Q: The target is a bacterial acyl-CoA thioesterase: MISYTFSTKVFYKDIDKMGIVYYSRYLEFFEQARTETLNNINLKIKNLEILGFYLPVIKVECTYLKSVRLEDIINIKCRIFSIPKSKLRFDYDVYKNDEKVKVASGFTEHAFLNIKKNKPVKPPTSLLNKIKAYF

The starting nanobody is: QVQLQESGGGLVQPGGSLRLSCAASGSPISRYLTGWYRQPPGKQREWVATIFPSGTTNYADSVKGRFAISRDNAKNTVYLQMNDLKPEDTAVYYCNALYAFRLSWGQGTQVTVSS

The two are predicted to dock like this:
């Protein structure tokens, strides 16, 4: 499996009028975490784009467990549990207090799209080879 | 849903240049995967170039080094600069925009390259 933890601090832009992280901000935290996870395995999204592949998000879920407030440091553990067959899935667990308190969880699923055809395709072999090294 | 309008086509001599514009309305073009396609007379539509939301560009082998795709977010417009035009570049040129599997096409603009 692939696992990487991205950490960030909560700022004013992330909170609502009640002083807690606005629910949609978690999806942006997920994006940062998956980008860093792929970078950690030397699989930059920009390189996939150069090869002519686009990875649109086709499904997302987020479960909110506990509030997060201004200047909290959160840890987003991003994992890939399986080698993709048609879709790439990332699972997220969000913590505060040095990973002691789970505050949210969720996942994203991504299709592989060939830019020339504008249609879903199977994962490129170069991506599969990099992911397989961890399984 | 984004609406697209191409412009800038015309008649040009071999070796000449044209700049096509794909003006978008109804949504910011910067969020879309945007491409240029062309349909030569009597042939199927073929891919020419793509620009990603990130700014990454890709080109068909037949146009590499001669064509350049770009985006101006303030004008909500994507361009195709076509240099060193050849008779085989004669086609109706279409732009499209893709977001979340929703694909929009423009109406097309004619480019004719002849002596």
């Amino acid at each position: 499996m692939i696992s990487y933890t991205f950490s960030t601090k909560v700022f004013y832009k992330d909170i609502d009028k009640m002083g807690i992280v606005y629910y949609s901000r978690y999806l942006e935290f997920f994006e940062q975490a998956r980008t860093e996870t792929l970078n950690n395995i030397n699989l930059k999204i920009k390189n996939l784009e150069i090869l002519g592949f686009y990875l649109p998000v086709i499904k997302v879920e987020c479960t909110y467990l506990k509030s997060v407030r201004l200047e909290d440091i959160i840890n987003i553990k991003c994992r890939i549990f399986s080698i993709p067959k048609s879709k790439l899935r990332f699972d997220y667990d969000v913590y505060k207090n040095d990973e002691k308190v789970k505050v949210a969880s969720g996942f994203t699923e991504h299709a592989f799209l060939n830019i020339k055809k504008n249609k879903p395709v199977k994962p490129p072999t170069s991506l599969l080879n990099k992911i397989k090294a961890y399984f | 849903q984004v609406q697209l309008q191409e412009s800038g086509g015309g008649l040009v001599q071999p070796g000449g240049s044209l700049r096509l514009s794909c003006a978008a309305s109804g949504s910011p073009i910067s969020r879309y995967l945007t491409g240029w396609y062309r349909q030569p007379p009597g042939k199927q539509r073929e891919w020419v170039a793509t620009i990603f939301p990130s700014g990454t560009t890709n080109y068909a082998d037949s146009v590499k080094g001669r064509f350049a795709i770009s985006r101006d977010n303030a004008k909500n417009t994507v361009y195709l600069q076509m240099n060193d035009l050849k008779p085989e570049d004669t086609a109706v040129y279409y732009c499209n925009a893709l977001y979340a599997f929703r694909l929009s096409w423009g109406q097309g603009t004619q480019v004719t390259v002849s002596s």

How does it sit?

A: Numbering runs sequentially along each chain, not by an antibody scheme. The structures and every effect described are computed, not measured.

In the binder's CDR2, F52 rests against target E49, F53, Y54 and I115. Binder S54 and T56 hydrogen-bond to target E49, and binder N58 to the backbone of target E49 and I50. In CDR3, F101 lies across target P56, I58, A111, L113 and P120, and L98 meets target L113. Binder L33 and T50 touch target I115. From the framework, Y37 bonds to target N118 and the I115 backbone, while W47 leans on target K116.

Q: What's T56F/F101W likely to do to binding?

A: Likely diminish it. Binder F56 still touches target E49 and I50 but lacks threonine's hydroxyl for bonding to E49. Binder W101 loses target P56, and binder L33 and F52 also shed contacts. The larger rings may fit poorly, though either swap could be responsible. The start remains the working design.

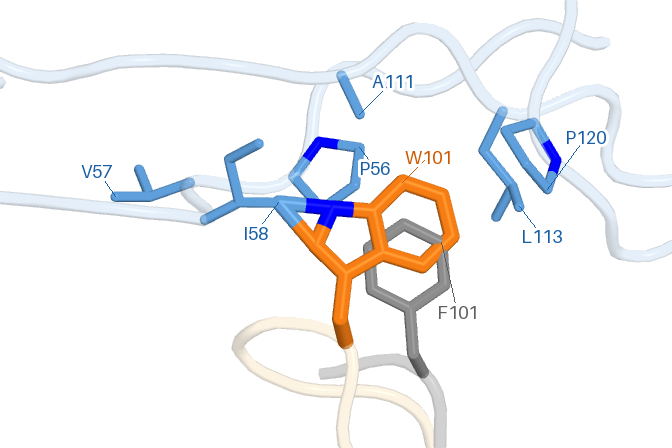
F101W near target P56, I58 and L113, with the old side chain gray, the new one orange and target residues blue. Only one of the repeated predictions is pictured each time, with dashes for its possible hydrogen bonds; the text follows the consensus of the predictions, so the two can differ.

Q: Weaker or stronger: the binder with F52K/N58I?

A: Much weaker, by prediction, with no reliable pose. Lysine puts a flexible, charged chain where a ring met target F53, Y54 and I115, and isoleucine cannot make binder N58's side-chain hydrogen bonds. This mutant cannot separate the two effects.

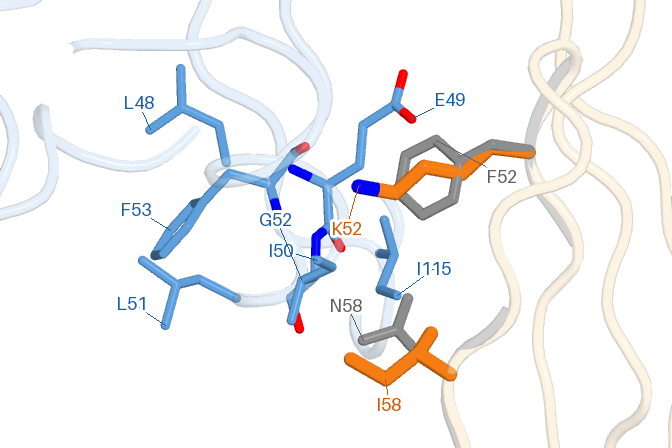
F52K/N58I, overlaid on the earlier pose, near target E49, I50, F53 and I115.

Q: Could F52E/F101W cost the binder some of its grip on the target?

A: Yes, the predicted grip loosens sharply, and the binder has no dependable placement. Glutamate would bring negative charge next to target E49 and its hydrophobic neighbours. Since the earlier mutant with F101W kept a pose, F52E is the likelier culprit.

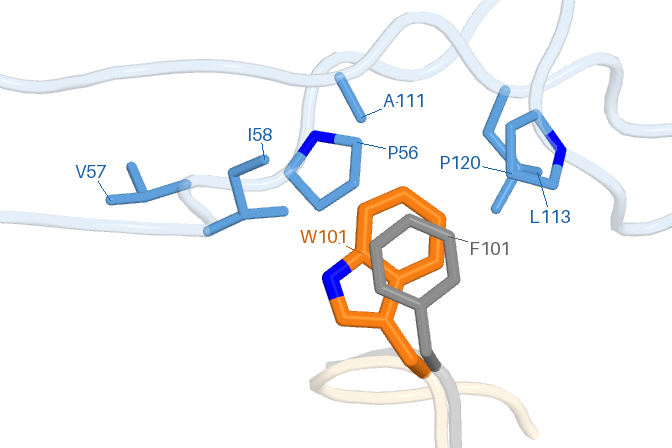
F101W, overlaid on the earlier pose, near target P56, I58 and L113.

Q: What's A100G likely to do?

A: Likely enhance binding. Binder A100, in CDR3, has no steady contact, whereas G100 hydrogen-bonds through its backbone to target Y54. Dropping the methyl group probably lets the loop bend or approach more closely. This becomes the working design.

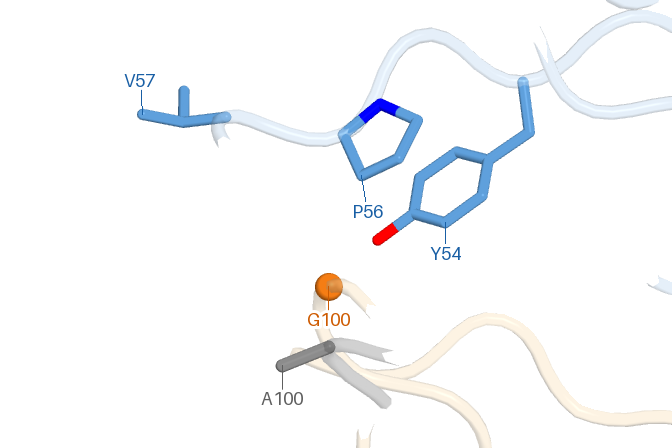
A100G near target Y54, P56 and V57.

Q: Weaker or stronger with F52W/N96T?

A: Predicted to be far weaker, without a trustworthy pose. Tryptophan keeps binder position 52 aromatic but may be too bulky between target E49, Y54 and I115. Binder N96, in CDR3, only grazes target N118, so suspicion falls mainly on F52W.

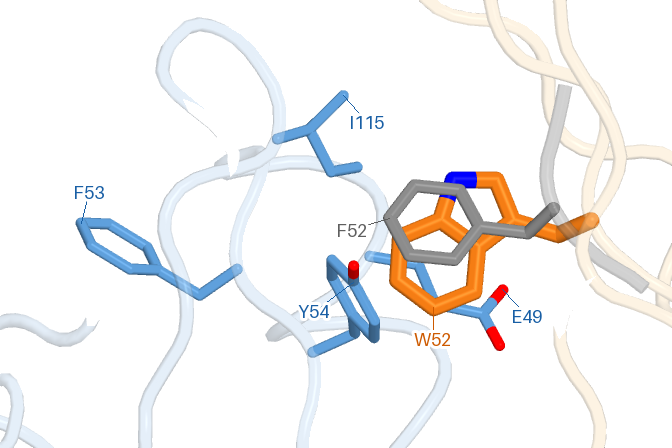
F52W near target E49, F53, Y54 and I115.

Q: Could F52R/N96A cost some grip?

A: Yes, a great deal is expected to go, and no convincing pose emerges. Arginine could in principle pair with target E49, but it replaces a ring suited to the surrounding nonpolar surface. N96A removes only a marginal contact, though its share is unknown.

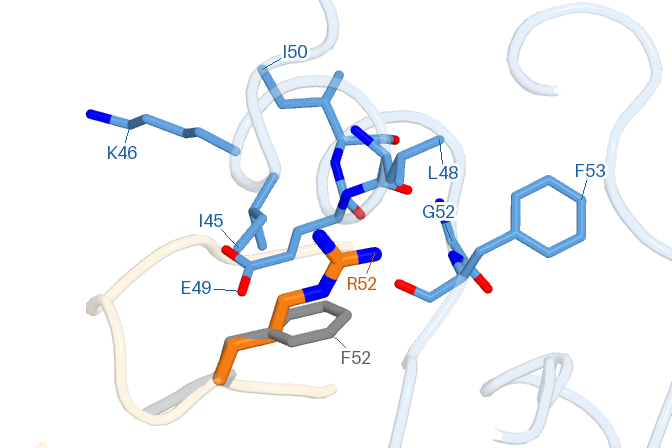
F52R, overlaid on the earlier pose, near target E49, I50 and F53.

Q: What's T56N likely to do?

A: Likely diminish binding severely, leaving the pose uncertain. Binder T56 both bonds to target E49 and nestles against E49 and I50. Asparagine can also donate hydrogen bonds, so polarity alone seems insufficient. Threonine's compact, branched shape may matter.

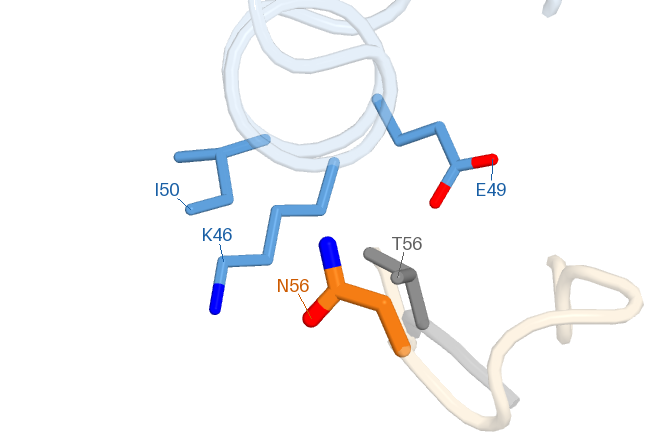
T56N near target K46, E49 and I50.

Q: Weaker or stronger with T56I/N58V?

A: Weaker, as modelled. Binder I56 stays against target E49 and I50, and binder V58 touches target I50 and I115, but the hydrogen bonds from both positions disappear. Binder F52 also loses target F53, and binder F101 loses target A111 and L113, suggesting a wider shift.

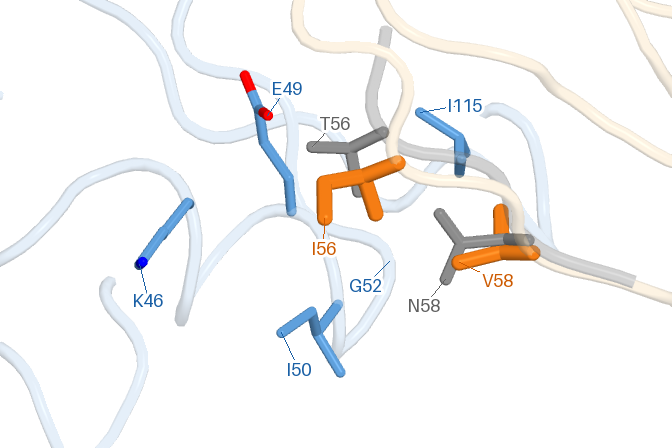
T56I/N58V near target E49, I50 and I115.

Q: Could T56I alone cost some grip?

A: No, the predicted grip stays about as before. Isoleucine keeps the packing on target E49 and I50 without the hydrogen bond. Binder L33, Y37 and N58 each lose a contact too, at little apparent cost. Branching like threonine's may be what makes it tolerable, and the preceding decline seems to depend on adding N58V. The working design keeps T56.

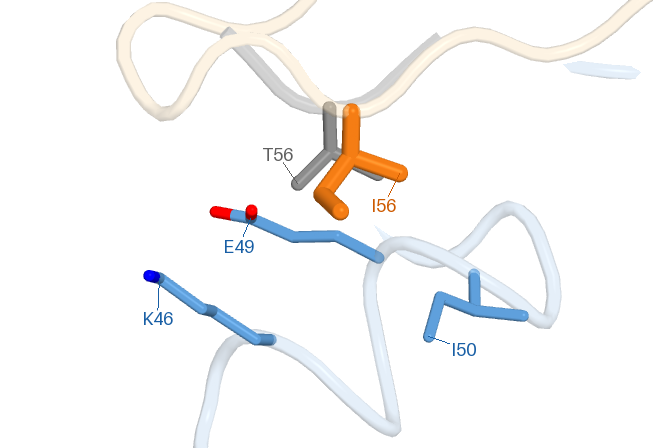
T56I near target K46, E49 and I50.

Q: What's F52V/L98I likely to do?

A: Likely diminish binding greatly, with no settled pose. Valine is hydrophobic but probably too short to span the surface binder F52 covers. Isoleucine also reshapes binder position 98, where leucine now rests on target Y54. Both could contribute.

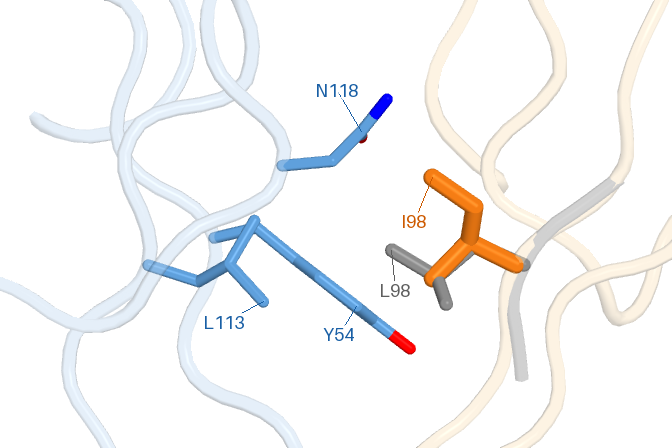
L98I, overlaid on the earlier pose, near target Y54, L113 and N118.

Q: Weaker or stronger with N58I/L103N?

A: Stronger, the prediction says. Binder I58 gives up asparagine's hydrogen bonds and its contact with target I115, and packs against target I50. In CDR3, N103 brushes target N118, where leucine had no steady partner. Binder F101 regains target P56, but binder Y37 loses its bond to target N118, and binder F52 leaves target F53 and Y54.

The contacts don't readily explain the gain, and neither swap can take sole credit. Both join the working design, which also points to F52K as the main trouble in F52K/N58I.

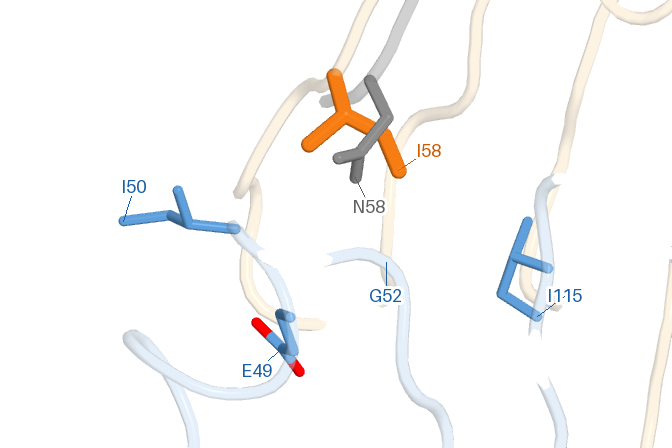
N58I near target E49, I50 and I115.

Q: Could L33I/F101M cost some grip?

A: No, the modelled grip tightens. In CDR1, I33 keeps leucine's contacts with target Y54 and I115. Binder M101 holds target P56, I58 and L113, giving up A111. Binder Y37 regains its bond to the target I115 backbone and binder L98 reaches target L113, while binder T56 loses target I50. Flexible methionine may let the loop settle better, but L33I could matter as much. Both are carried forward.

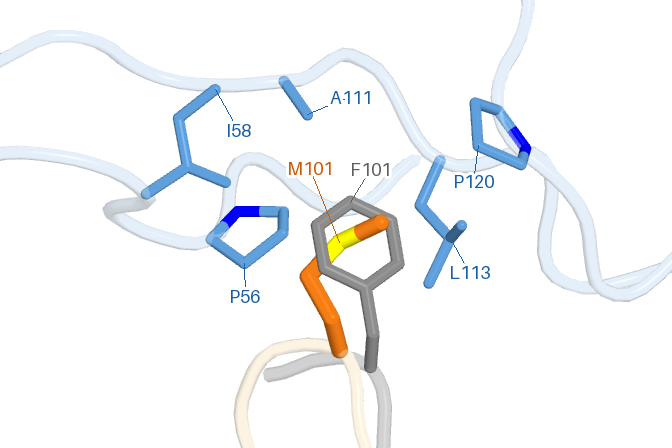
F101M near target P56, I58, A111 and L113.

Q: What's N96L/G100N likely to do?

A: Likely diminish binding. Binder L96 skims target N118, just as asparagine does. Binder N100 loses glycine's backbone bond to target Y54 and makes only faint contacts with Y54, P56, V57 and L113. Binder L98 also comes off target Y54. As with alanine, a side chain at 100 may hinder the close approach, though N96L could play a part.

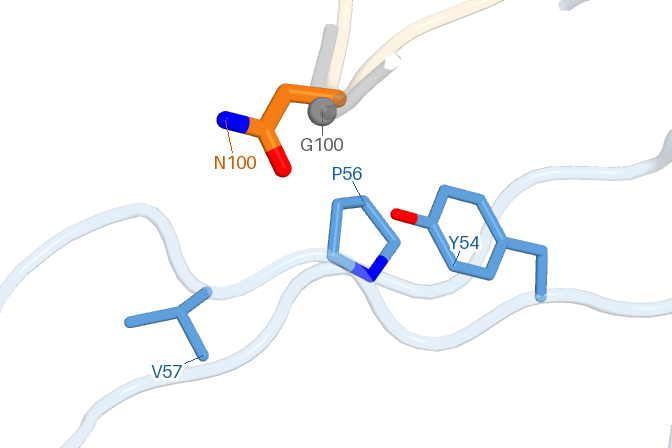
G100N near target Y54, P56 and V57.

Q: Weaker or stronger with Y99R?

A: Neither, to judge by the prediction. Tyrosine and arginine at this CDR3 position both only graze target Y54, which may be why such different chemistry matters so little. Y99 stays in the working design.

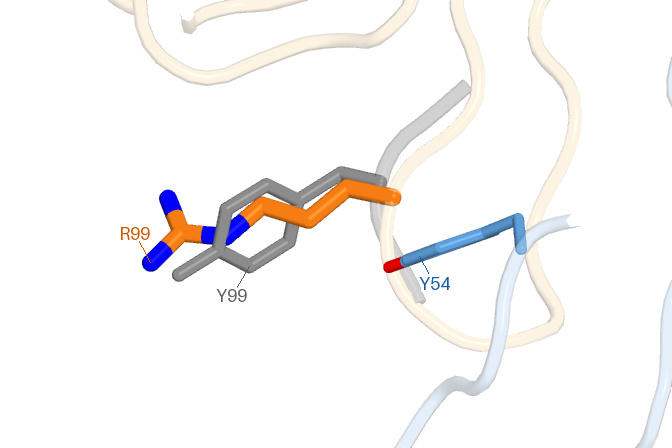
Y99R near target Y54.

Q: Could L98E cost some grip?

A: Yes, the computed grip loosens greatly. Binder L98 lies against target Y54 and L113, whereas glutamate makes only glancing contact with target L113 and I115. The bond from binder G100 to target Y54 goes too. A carboxylate probably pays heavily for shedding water on this nonpolar patch, so leucine stays.

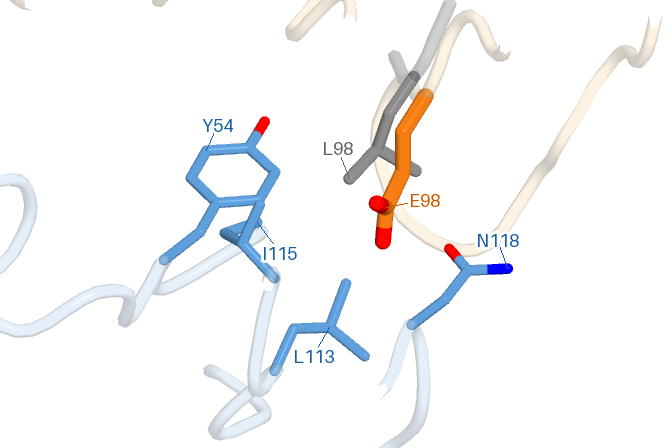
L98E near target Y54, L113 and I115.

Q: Which design comes out best overall?

A: The one carrying L33I/N58I/A100G/F101M/L103N: QVQLQESGGGLVQPGGSLRLSCAASGSPISRYITGWYRQPPGKQREWVATIFPSGTTIYADSVKGRFAISRDNAKNTVYLQMNDLKPEDTAVYYCNALYGMRNSWGQGTQVTVSS

It is predicted to bind far better than the start, with moderate confidence in the interface. In this model, binder N103 hydrogen-bonds to target N118, and binder Y37 packs against that same residue.

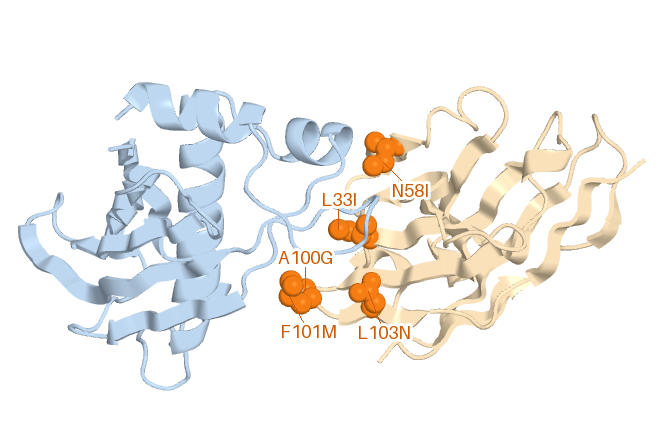
The whole final complex, with the target pale blue, the binder pale orange and side chains that differ from the start as orange spheres.

Q: What does this target want from a binder?

A: The predictions favor nonpolar cover for target Y54, P56, I58, L113 and I115. On the binder, that means leucine at 98, phenylalanine at 52, and isoleucine at 33 together with methionine at 101. Glycine at 100 allows a backbone bond to target Y54.

Around that core, binder S54 and T56 bond to target E49, though branched isoleucine is tolerated at 56. Binder I58 against target I50 is favored alongside binder N103 at target N118. Binder Y37, W47 and T50 support the contact with target I115 and K116, but are untested. Binder position 99 accepts tyrosine or arginine.

The predictions argue against glutamate at binder 98 and asparagine at 56, and less firmly against a side chain at 100 or tryptophan at 101. They also discourage replacing binder F52: every mutant that does so loses a reliable pose, although each carries a second swap.